The target is a ROK family protein from Bacillaceae.

Target sequence: MFCFFAEYAPLTTISILTSNGDVKASRKVFVSKETFVNDLTEKMVELSHEQGLYHNDVFAIGVVVDAEEMLGRESQEQLQKDLEASFGFPSVVDSDKDFVQKKLLQNAK

Starting minibinder sequence: GLSAAVRRFVRELLRAVREGGGEGPSEEARRAARSRRARARSKPLGEDSINSPFDAYSYLYALYPRLYEKAKTLSNAELQAVVEYLKARRAARQ

A model of the two together, with the target as the first chain:
Amino acid sequence: MFCFFAEYAPLTTISILTSNGDVKASRKVFVSKETFVNDLTEKMVELSHEQGLYHNDVFAIGVVVDAEEMLGRESQEQLQKDLEASFGFPSVVDSDKDFVQKKLLQNAK
Amino acid sequence: GLSAAVRRFVRELLRAVREGGGEGPSEEARRAARSRRARARSKPLGEDSINSPFDAYSYLYALYPRLYEKAKTLSNAELQAVVEYLKARRAARQ
Repeated sequence: MFCFFAEYAPLTTISILTSNGDVKASRKVFVSKETFVNDLTEKMVELSHEQGLYHNDVFAIGVVVDAEEMLGRESQEQLQKDLEASFGFPSVVDSDKDFVQKKLLQNAK
Repeated sequence: GLSAAVRRFVRELLRAVREGGGEGPSEEARRAARSRRARARSKPLGEDSINSPFDAYSYLYALYPRLYEKAKTLSNAELQAVVEYLKARRAARQ
């Protein structure tokens, strides 16, 4: 089982992590603020399939971003709901990278 | 109702599924898609497994790359409508 990890920036870093937190794959992609969730979903599909993984192999997504300041979202909670609707599994959103990684790995157990 | 874009997309998808293949991918792409499907460990890829936009993109990217490119031109709402249509269709088949 694997999880997705994204760090928002002008070039967003997306990664696939093992249940131990090791990086299986990583790349930098453009993700528009206005279509963030859909763009991220597309890019994660492309990365995962290049790694021989399908939707049943992924259990969660973590996104490092300040949802209000960087994406103009009403709240972090709303971004989590949108991510969960798009991906179909739990999400963790926070501006603190270490917090996101820690929570994702707790979900792996 | 569904929008014209959503209806056309679903029609094209269901037609492609009935005809048993991608919309003319290269031999390399077809071989790669079969290899990816053979390596799936949790459950088979199929339209019946589509419950989210991520599932839809994953399915289309693997098996119907031309439709994947068309799906990327749909709005978020249109893609969600495709997903909901497929779920409803599945529920109605027995």

Every structure and binding outcome described here came from a structure prediction model, and none was measured in an experiment.

## Step 1: R36M

R36M, in the binder's second helix, left the design about as likely to bind as the starting sequence, by the model. Arg36 had made no consistent contact with the target. The methionine lay against target Tyr54, as binder Ala32 now did too. An aromatic ring is a reasonable partner for such nonpolar side chains, but the added packing brought no clear benefit, and the starting design remained the template for further mutations.

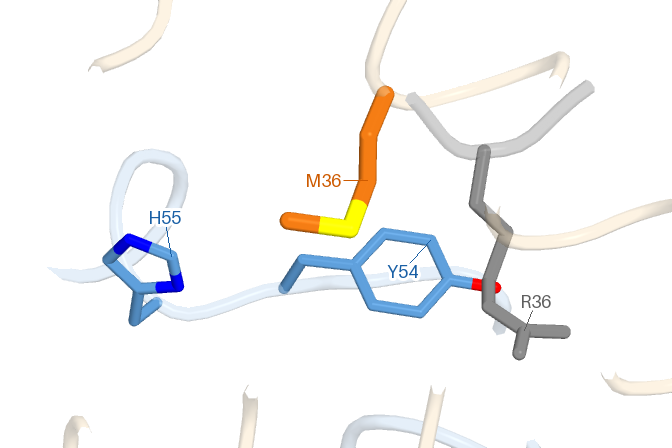
R36M near target Tyr54 and His55, with the old binder laid onto the new pose, the old side chain gray, the new one orange and target residues blue. Throughout, dashed lines are the polar contacts of just the one model drawn; the text goes by what most predictions agree on, which may be fewer bonds.

## Step 2: K43R+L79R

Together, K43R in a loop and L79R in helix 5 were predicted to boost binding. Binder Lys43 had rested against target Asn56, whereas Arg43 lay on target Tyr54 and hydrogen-bonded to the backbone of Gly52. Binder Leu79 had only grazed target Asn38, while Arg79 packed against it, hydrogen-bonded to it and formed a salt bridge with target Glu42.

Elsewhere, binder Ser58 gained a backbone hydrogen bond to target His49, and binder Tyr57 lost its hydrogen bonds to target Asn38 and Glu42 and its packing on Val45. Arginine's reach and hydrogen-bond donors plausibly suited both sites, though neither mutation could be credited separately. The double mutant became the template.

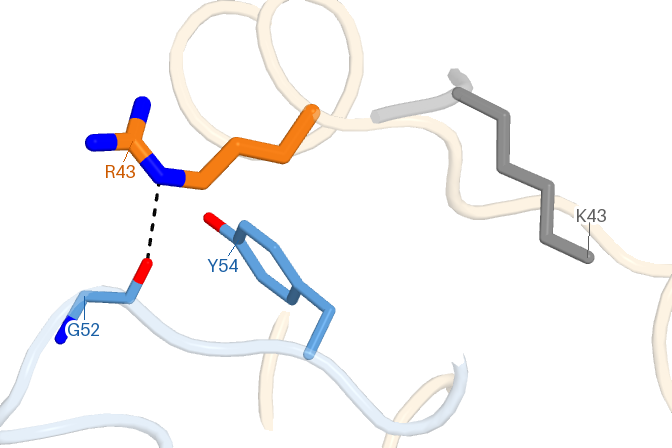
K43R with target Gly52 and Tyr54, the old binder overlaid on the new pose.

## Step 3: F54M+D55I

The helix 3 pair F54M+D55I was predicted to destabilize the complex and was set aside. Binder Phe54 had occupied a largely hydrophobic pocket formed by target Phe4, Thr41, Val45, His55, Phe87 and Phe89. Methionine reached all of these except Phe89, and binder Ile55 touched target His55 as the aspartate had. Hydrogen bonds from binder Ser49 to target His55, Ser52 to the target Phe87 backbone, and the Ser58 backbone to target His49 disappeared. A flexible chain may have filled the pocket less well than a ring, but the isoleucine could also have contributed.

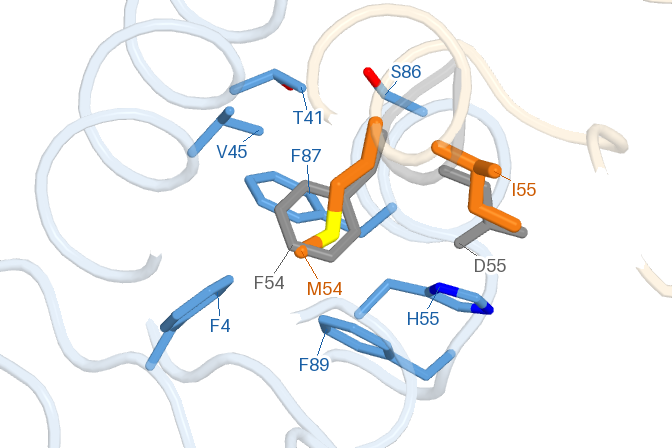
F54M+D55I among target Phe4, Val45, His55, Phe87 and Phe89.

## Step 4: D55Q+A62T

With D55Q+A62T, both in helix 3, the model rated the design less likely to bind than the template. Binder Gln55 preserved the packing on target His55. Binder Ala62 had sat against target Tyr54, but threonine gave that up and merely brushed target His49. The binder also lost the Ser58 backbone hydrogen bond and the bond from Asn76 to target Asn38. One reading is that position 62 had little room for a branched side chain.

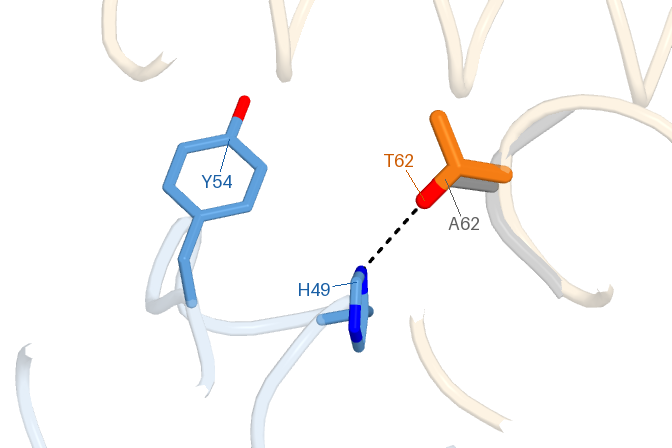
A62T beside target His49 and Tyr54.

## Step 5: S58N

S58N, in helix 3, was predicted to diminish binding and was not kept. The serine had packed against target His49 and His55, bonding to His49 through both side chain and backbone. Asparagine retained a hydrogen bond to His49, lost the backbone one and packed on target Val45 and His55. Binder Ser49 and Asp55 both lost hold of target His55, which suggests that the larger amide disturbed the arrangement around the histidines.

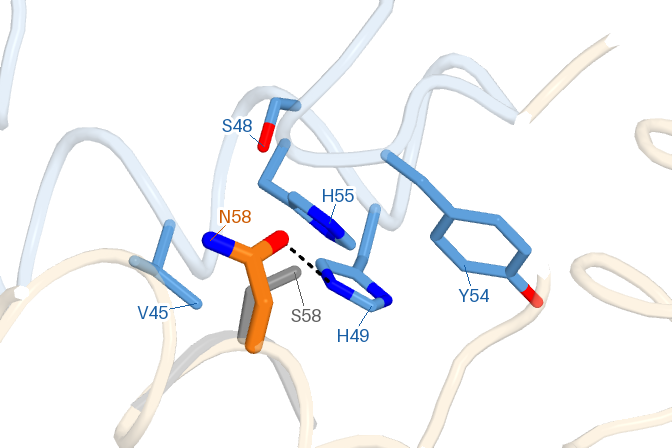
S58N with target Val45, Ser48, His49, Tyr54 and His55.

## Step 6: R39I+F54M

Combining the helix 2 and helix 3 mutations R39I+F54M made the design far less likely to bind, by the model. Binder Arg39 had been in marginal contact with target Tyr54, and isoleucine found no lasting partner. Binder Met54 stayed against the target's pocket phenylalanines and Val45 but no longer reached Thr41 or His55. The binder shifted on the target, losing the Ser49 hydrogen bond and part of Ser58's contact with target His49. Methionine again seemed an incomplete substitute for the ring, although it was never tested alone. The template stood.

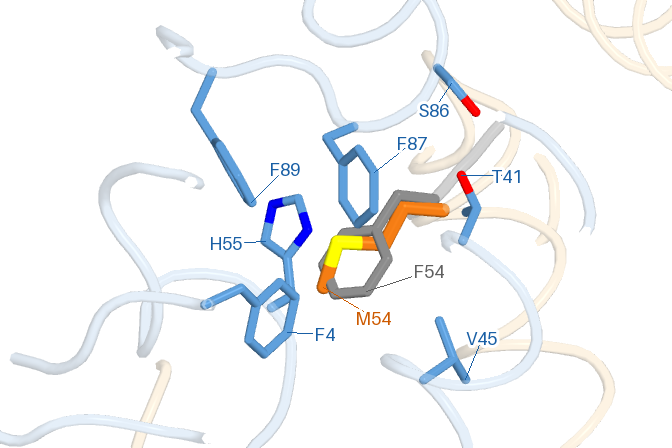
F54M with target Phe4, Thr41, Val45, His55, Phe87 and Phe89.

## Step 7: D55G+Y68F

D55G+Y68F, in helices 3 and 4, was predicted to destabilize the complex severely and was discarded. In the template, binder Asp55 lay against target His55, and binder Tyr68 hydrogen-bonded to target Glu46. The model could not place the mutant reliably, so there were no new contacts to interpret. Phenylalanine lacks the hydroxyl needed for that bond, and glycine both removes a side chain and tends to loosen a helix. Either effect, or both, may have been responsible.

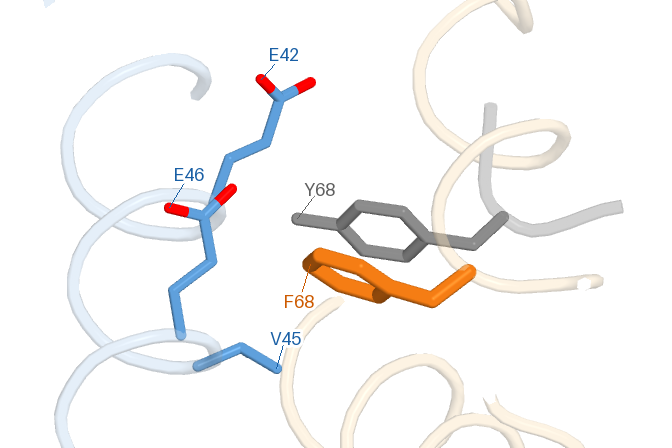
Y68F near target Glu42, Val45 and Glu46.

## Step 8: F54L

By the model, the single mutation F54L made binding less likely. Leucine touched the same pocket residues as phenylalanine and kept the backbone-to-backbone hydrogen bond with target Ser86. Around it, binder Ser52 and the Ser58 backbone lost their hydrogen bonds, while binder Asp55 and Tyr57 gained bonds to target His55 and Asn38, respectively. Hydrophobicity alone was apparently not enough, and a flat ring probably fitted this aromatic pocket more closely. Phe54 stayed in the template.

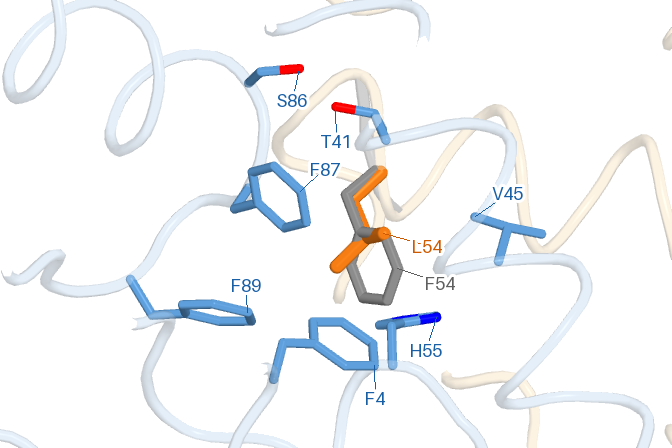
F54L surrounded by target Phe4, Val45, His55, Ser86, Phe87 and Phe89.

## Step 9: S58T

Binding was predicted to diminish with S58T, so the serine was retained. Although threonine also carries a hydroxyl, it made neither of serine's hydrogen bonds to target His49 and only skimmed target Val45, Tyr54 and His55. Taken with S58N, this suggested a tight site where even an extra methyl group was hard to accommodate.

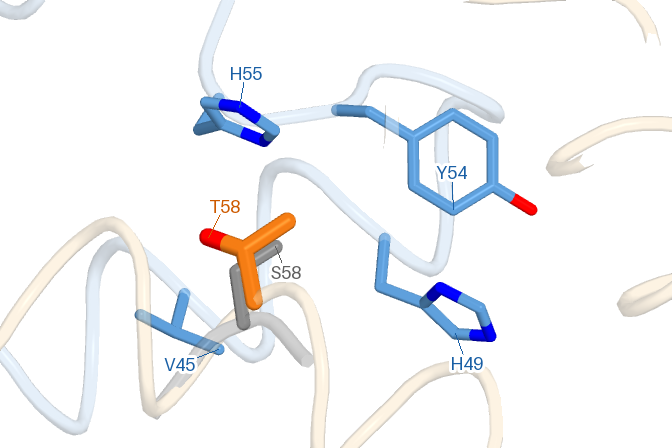
S58T alongside target Val45, His49, Tyr54 and His55.

## Step 10: Y57R

Y57R, in helix 3, was predicted to diminish binding sharply and went no further. Binder Tyr57 had packed against target Glu42, and with arginine there the model found no dependable binding arrangement. A nearby glutamate was evidently no guarantee of a useful salt bridge. The tyrosine's modest contact did not explain so large a loss, though its ring may have helped support the binder's own fold.

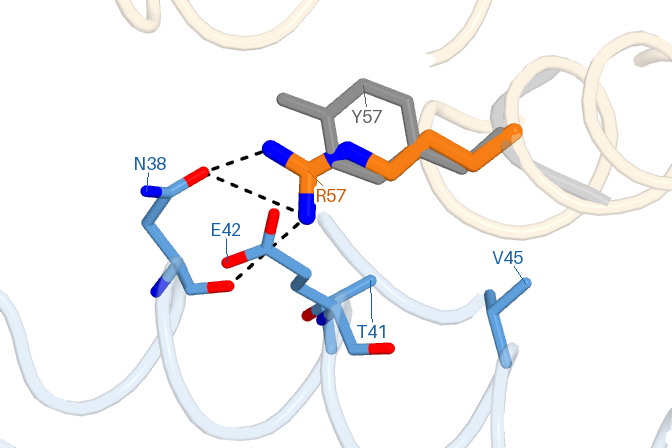
Y57R with target Asn38, Thr41, Glu42 and Val45.

## Step 11: L45V+S52R

The loop mutations L45V+S52R were predicted to destabilize the complex, and neither was adopted. Valine lost the contact that binder Leu45 had made with target Tyr54. Binder Arg52 spread over target Ser86, Phe87 and Gly88 but lacked serine's hydrogen bond to the Phe87 backbone. New hydrogen bonds appeared elsewhere, including one from binder Ser42 to target Asp57, yet binder Phe54 parted from target Phe89, and binder Ser49 and Asp55 from target His55. The bulky arginine may have unsettled the rim of the pocket, although this step did not separate the mutations.

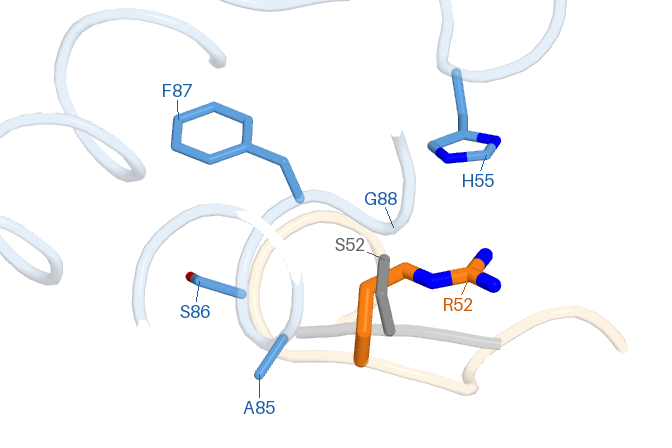
S52R beside target His55, Ala85, Ser86, Phe87 and Gly88.

## Step 12: A62V

A62V left the design less likely to bind, by the model, and the template was unchanged. Valine packed against target His49 in place of alanine's partner, target Tyr54, and the backbone hydrogen bond from binder Ser58 to His49 was lost. Threonine had produced a similar pattern in step 4. Both residues branch close to the backbone and favor helices less than alanine does, so either bulk or helix preference could explain the result.

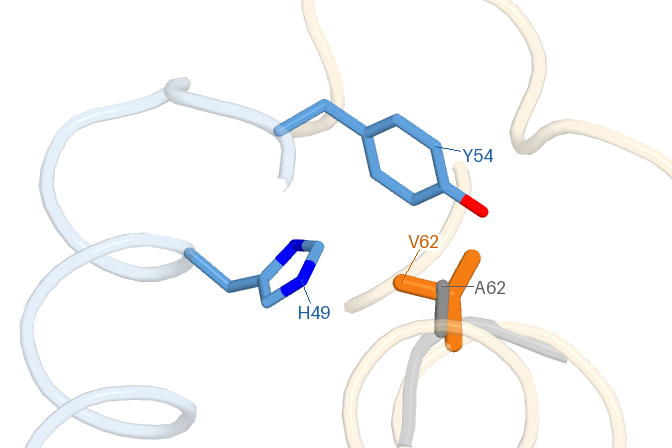
A62V next to target His49 and Tyr54.

## Step 13: R43F+D55Q

R43F+D55Q was predicted neither to boost nor to diminish binding appreciably, so the template stayed. Binder Phe43 gave up arginine's hydrogen bond to the target Gly52 backbone but packed on target His49 as well as Tyr54, and binder Gln55 still touched target His55. Binder Pro44 came against target Tyr54 and His55, while Ser49 and Ser58 lost contacts with the target histidines. New packing may have offset the lost hydrogen bonds. Glutamine's tolerance here also hinted that A62T had been the costlier mutation in step 4.

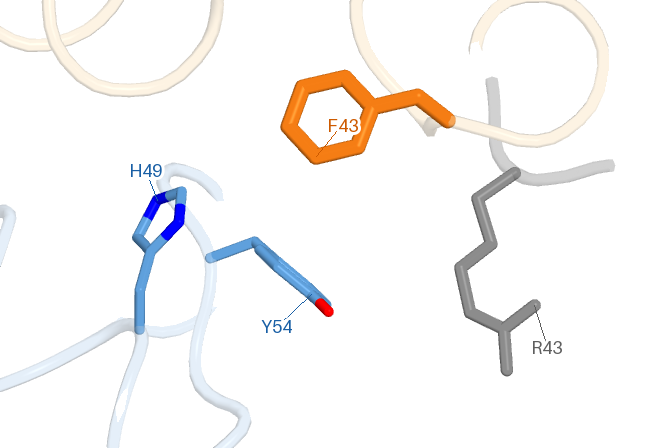
R43F with target His49 and Tyr54, the old binder superimposed on the new pose.

## Step 14: F54Y

The model predicted that F54Y would destabilize the complex. The binder's new tyrosine kept all of phenylalanine's pocket contacts and the backbone bond with target Ser86, so the contacts did not explain the loss. A plausible cause was the cost of burying a hydroxyl among mostly nonpolar side chains. Phenylalanine was kept.

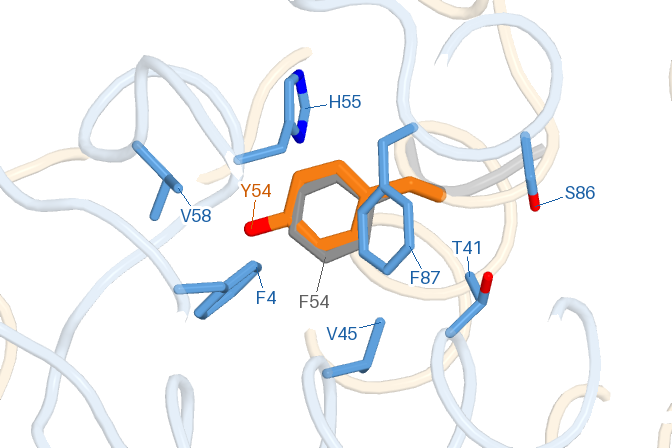
F54Y amid target Phe4, Thr41, Val45, His55, Val58 and Phe87.

## Step 15: S52T+R79L

Predicted stability of the complex hardly changed with S52T+R79L, which was not carried forward. Binder Thr52 hydrogen-bonded to the backbone of target Ser86 instead of Phe87, while packing on Phe87. Restoring leucine at binder position 79 removed the salt bridge to target Glu42 and the hydrogen bond to Asn38. Binder Tyr68 gained contacts with target Glu42 and Glu46, which may have compensated for these and other losses at binder Ser49, Phe54 and Ser58. Arg79 thus appeared dispensable, at least in this combination.

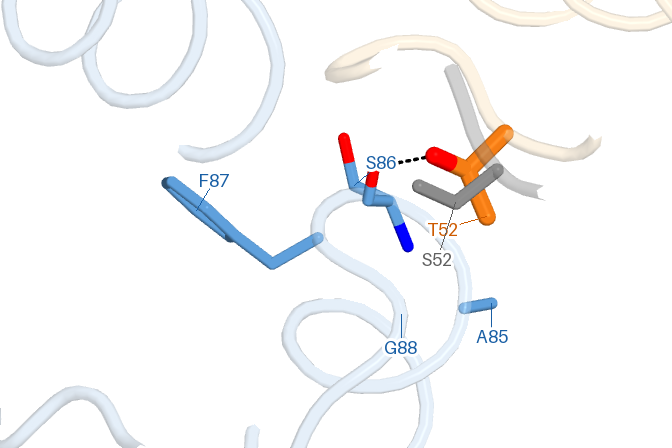
S52T by target Ala85, Ser86, Phe87 and Gly88.

## Step 16: N76F

N76F, in helix 5, made the design far more likely to bind, by the model. Binder Asn76 had hydrogen-bonded to target Asn38, whereas the phenylalanine packed against target Val37 and Asp82. Binder Gln80 gained a hydrogen bond to the backbone of target Ala85, and binder Tyr68 bonded to the backbone of target Glu42 and packed on Glu46. Binder Ser58 lost its side-chain hydrogen bond and packing with target His49.

Covering the nonpolar Val37 with a ring was probably worth more than a polar contact for which water could compete, and it may have seated helices 4 and 5 more firmly. This design became the template.

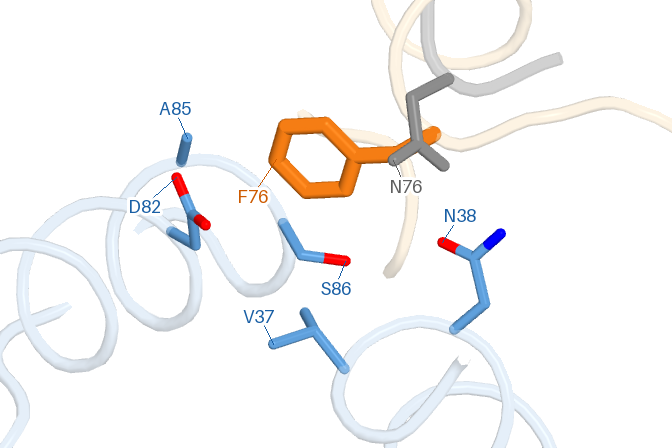
N76F with target Val37, Asn38, Asp82, Ala85 and Ser86.

## Step 17: L45V+S49E

Against the new template, the loop pair L45V+S49E left predicted binding about the same and was not adopted. Binder Leu45 had touched target Tyr54 and His55, while valine reached only His55. Binder Glu49 lost serine's hydrogen bond to His55 and made only glancing contact with it and target Asn56. Binder Ser58 regained its bond to target His49, and Tyr57 its packing on target Glu42, perhaps balancing those losses.

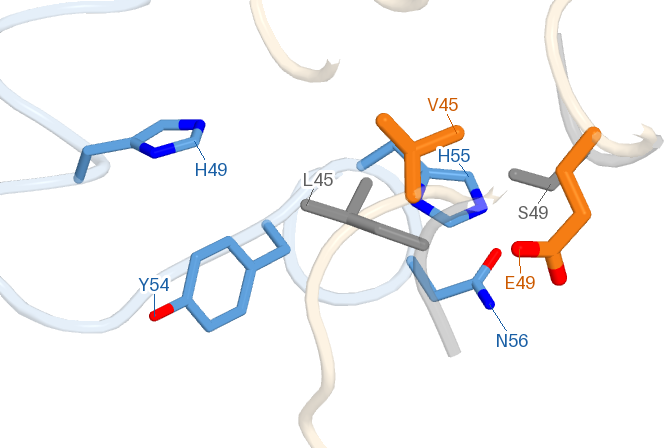
L45V+S49E near target His49, Tyr54, His55 and Asn56.

## Step 18: L45V

On its own, L45V left the design about as likely to bind, by the model, and leucine was retained. The shorter side chain lost target Tyr54 and scarcely reached His55, so this loop packing seemed to contribute little. That pointed to S52R as the likelier cause of the loss in step 11, though the template had since changed.

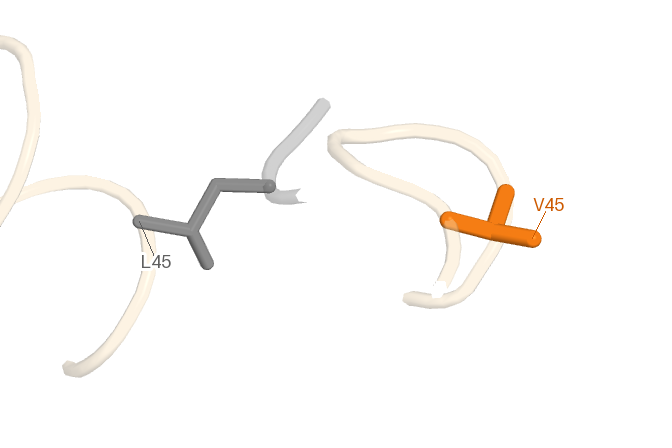
L45V with the old binder laid onto the new pose and no target residue near enough to draw.

## Step 19: K72E

The charge reversal K72E, in helix 4, was predicted to destabilize the complex and was rejected. Binder Lys72 had packed against target Glu42 and formed a salt bridge with Glu46. Glutamate kept the packing but put a negative charge close to both, most likely replacing attraction with repulsion. Binder Tyr68 also lost its packing on target Glu46, and binder Gln80 its bond to target Ala85.

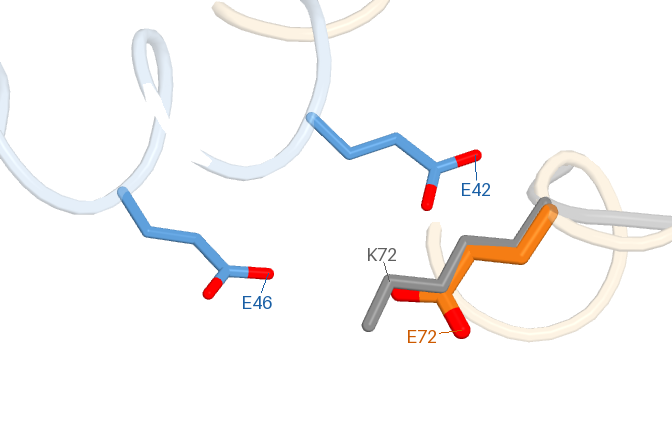
K72E facing target Glu42 and Glu46.

## The resulting design

The best design carried K43R+N76F+L79R and was far more likely to bind than the starting one, by the model, with a confidently predicted interface.

Final sequence: GLSAAVRRFVRELLRAVREGGGEGPSEEARRAARSRRARARSRPLGEDSINSPFDAYSYLYALYPRLYEKAKTLSFAERQAVVEYLKARRAARQ

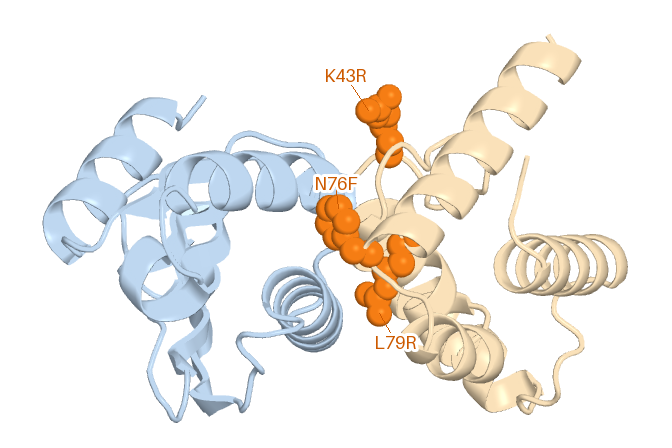
The whole final complex, with the target pale blue, the binder pale orange and side chains that differ from the start shown as orange spheres.

## What the target wants

The predictions favored phenylalanine at binder positions 54 and 76. Phe54 filled the pocket lined by target Phe4, Thr41, Val45, His55, Phe87 and Phe89, where leucine, tyrosine and both methionine-containing pairs fared worse. Phe76, against target Val37 and Asp82, gave the only large gain.

Along the target's acidic helix face, the favored binder residues were Lys72, for its salt bridge to target Glu46, and Tyr57, despite its lack of a steady contact in the final complex. Binder Tyr68 bonded to Glu46 but was only changed in a pair, and binder Tyr61 packed on target Val45, Glu46 and His49 but was never varied. Near target His49 and the Phe87 backbone, the model preferred small binder side chains: Ser58, Ala62 and probably serine or threonine at 52. Binder Arg43 and Arg79 helped jointly, yet each could be replaced in a paired mutation, and positions 45 and 49 were tolerant.

The predictions argued against added bulk at binder positions 58 and 62, arginine at 57 and probably 52, the combination D55G+Y68F, and a negative charge at 72 facing target Glu42 and Glu46.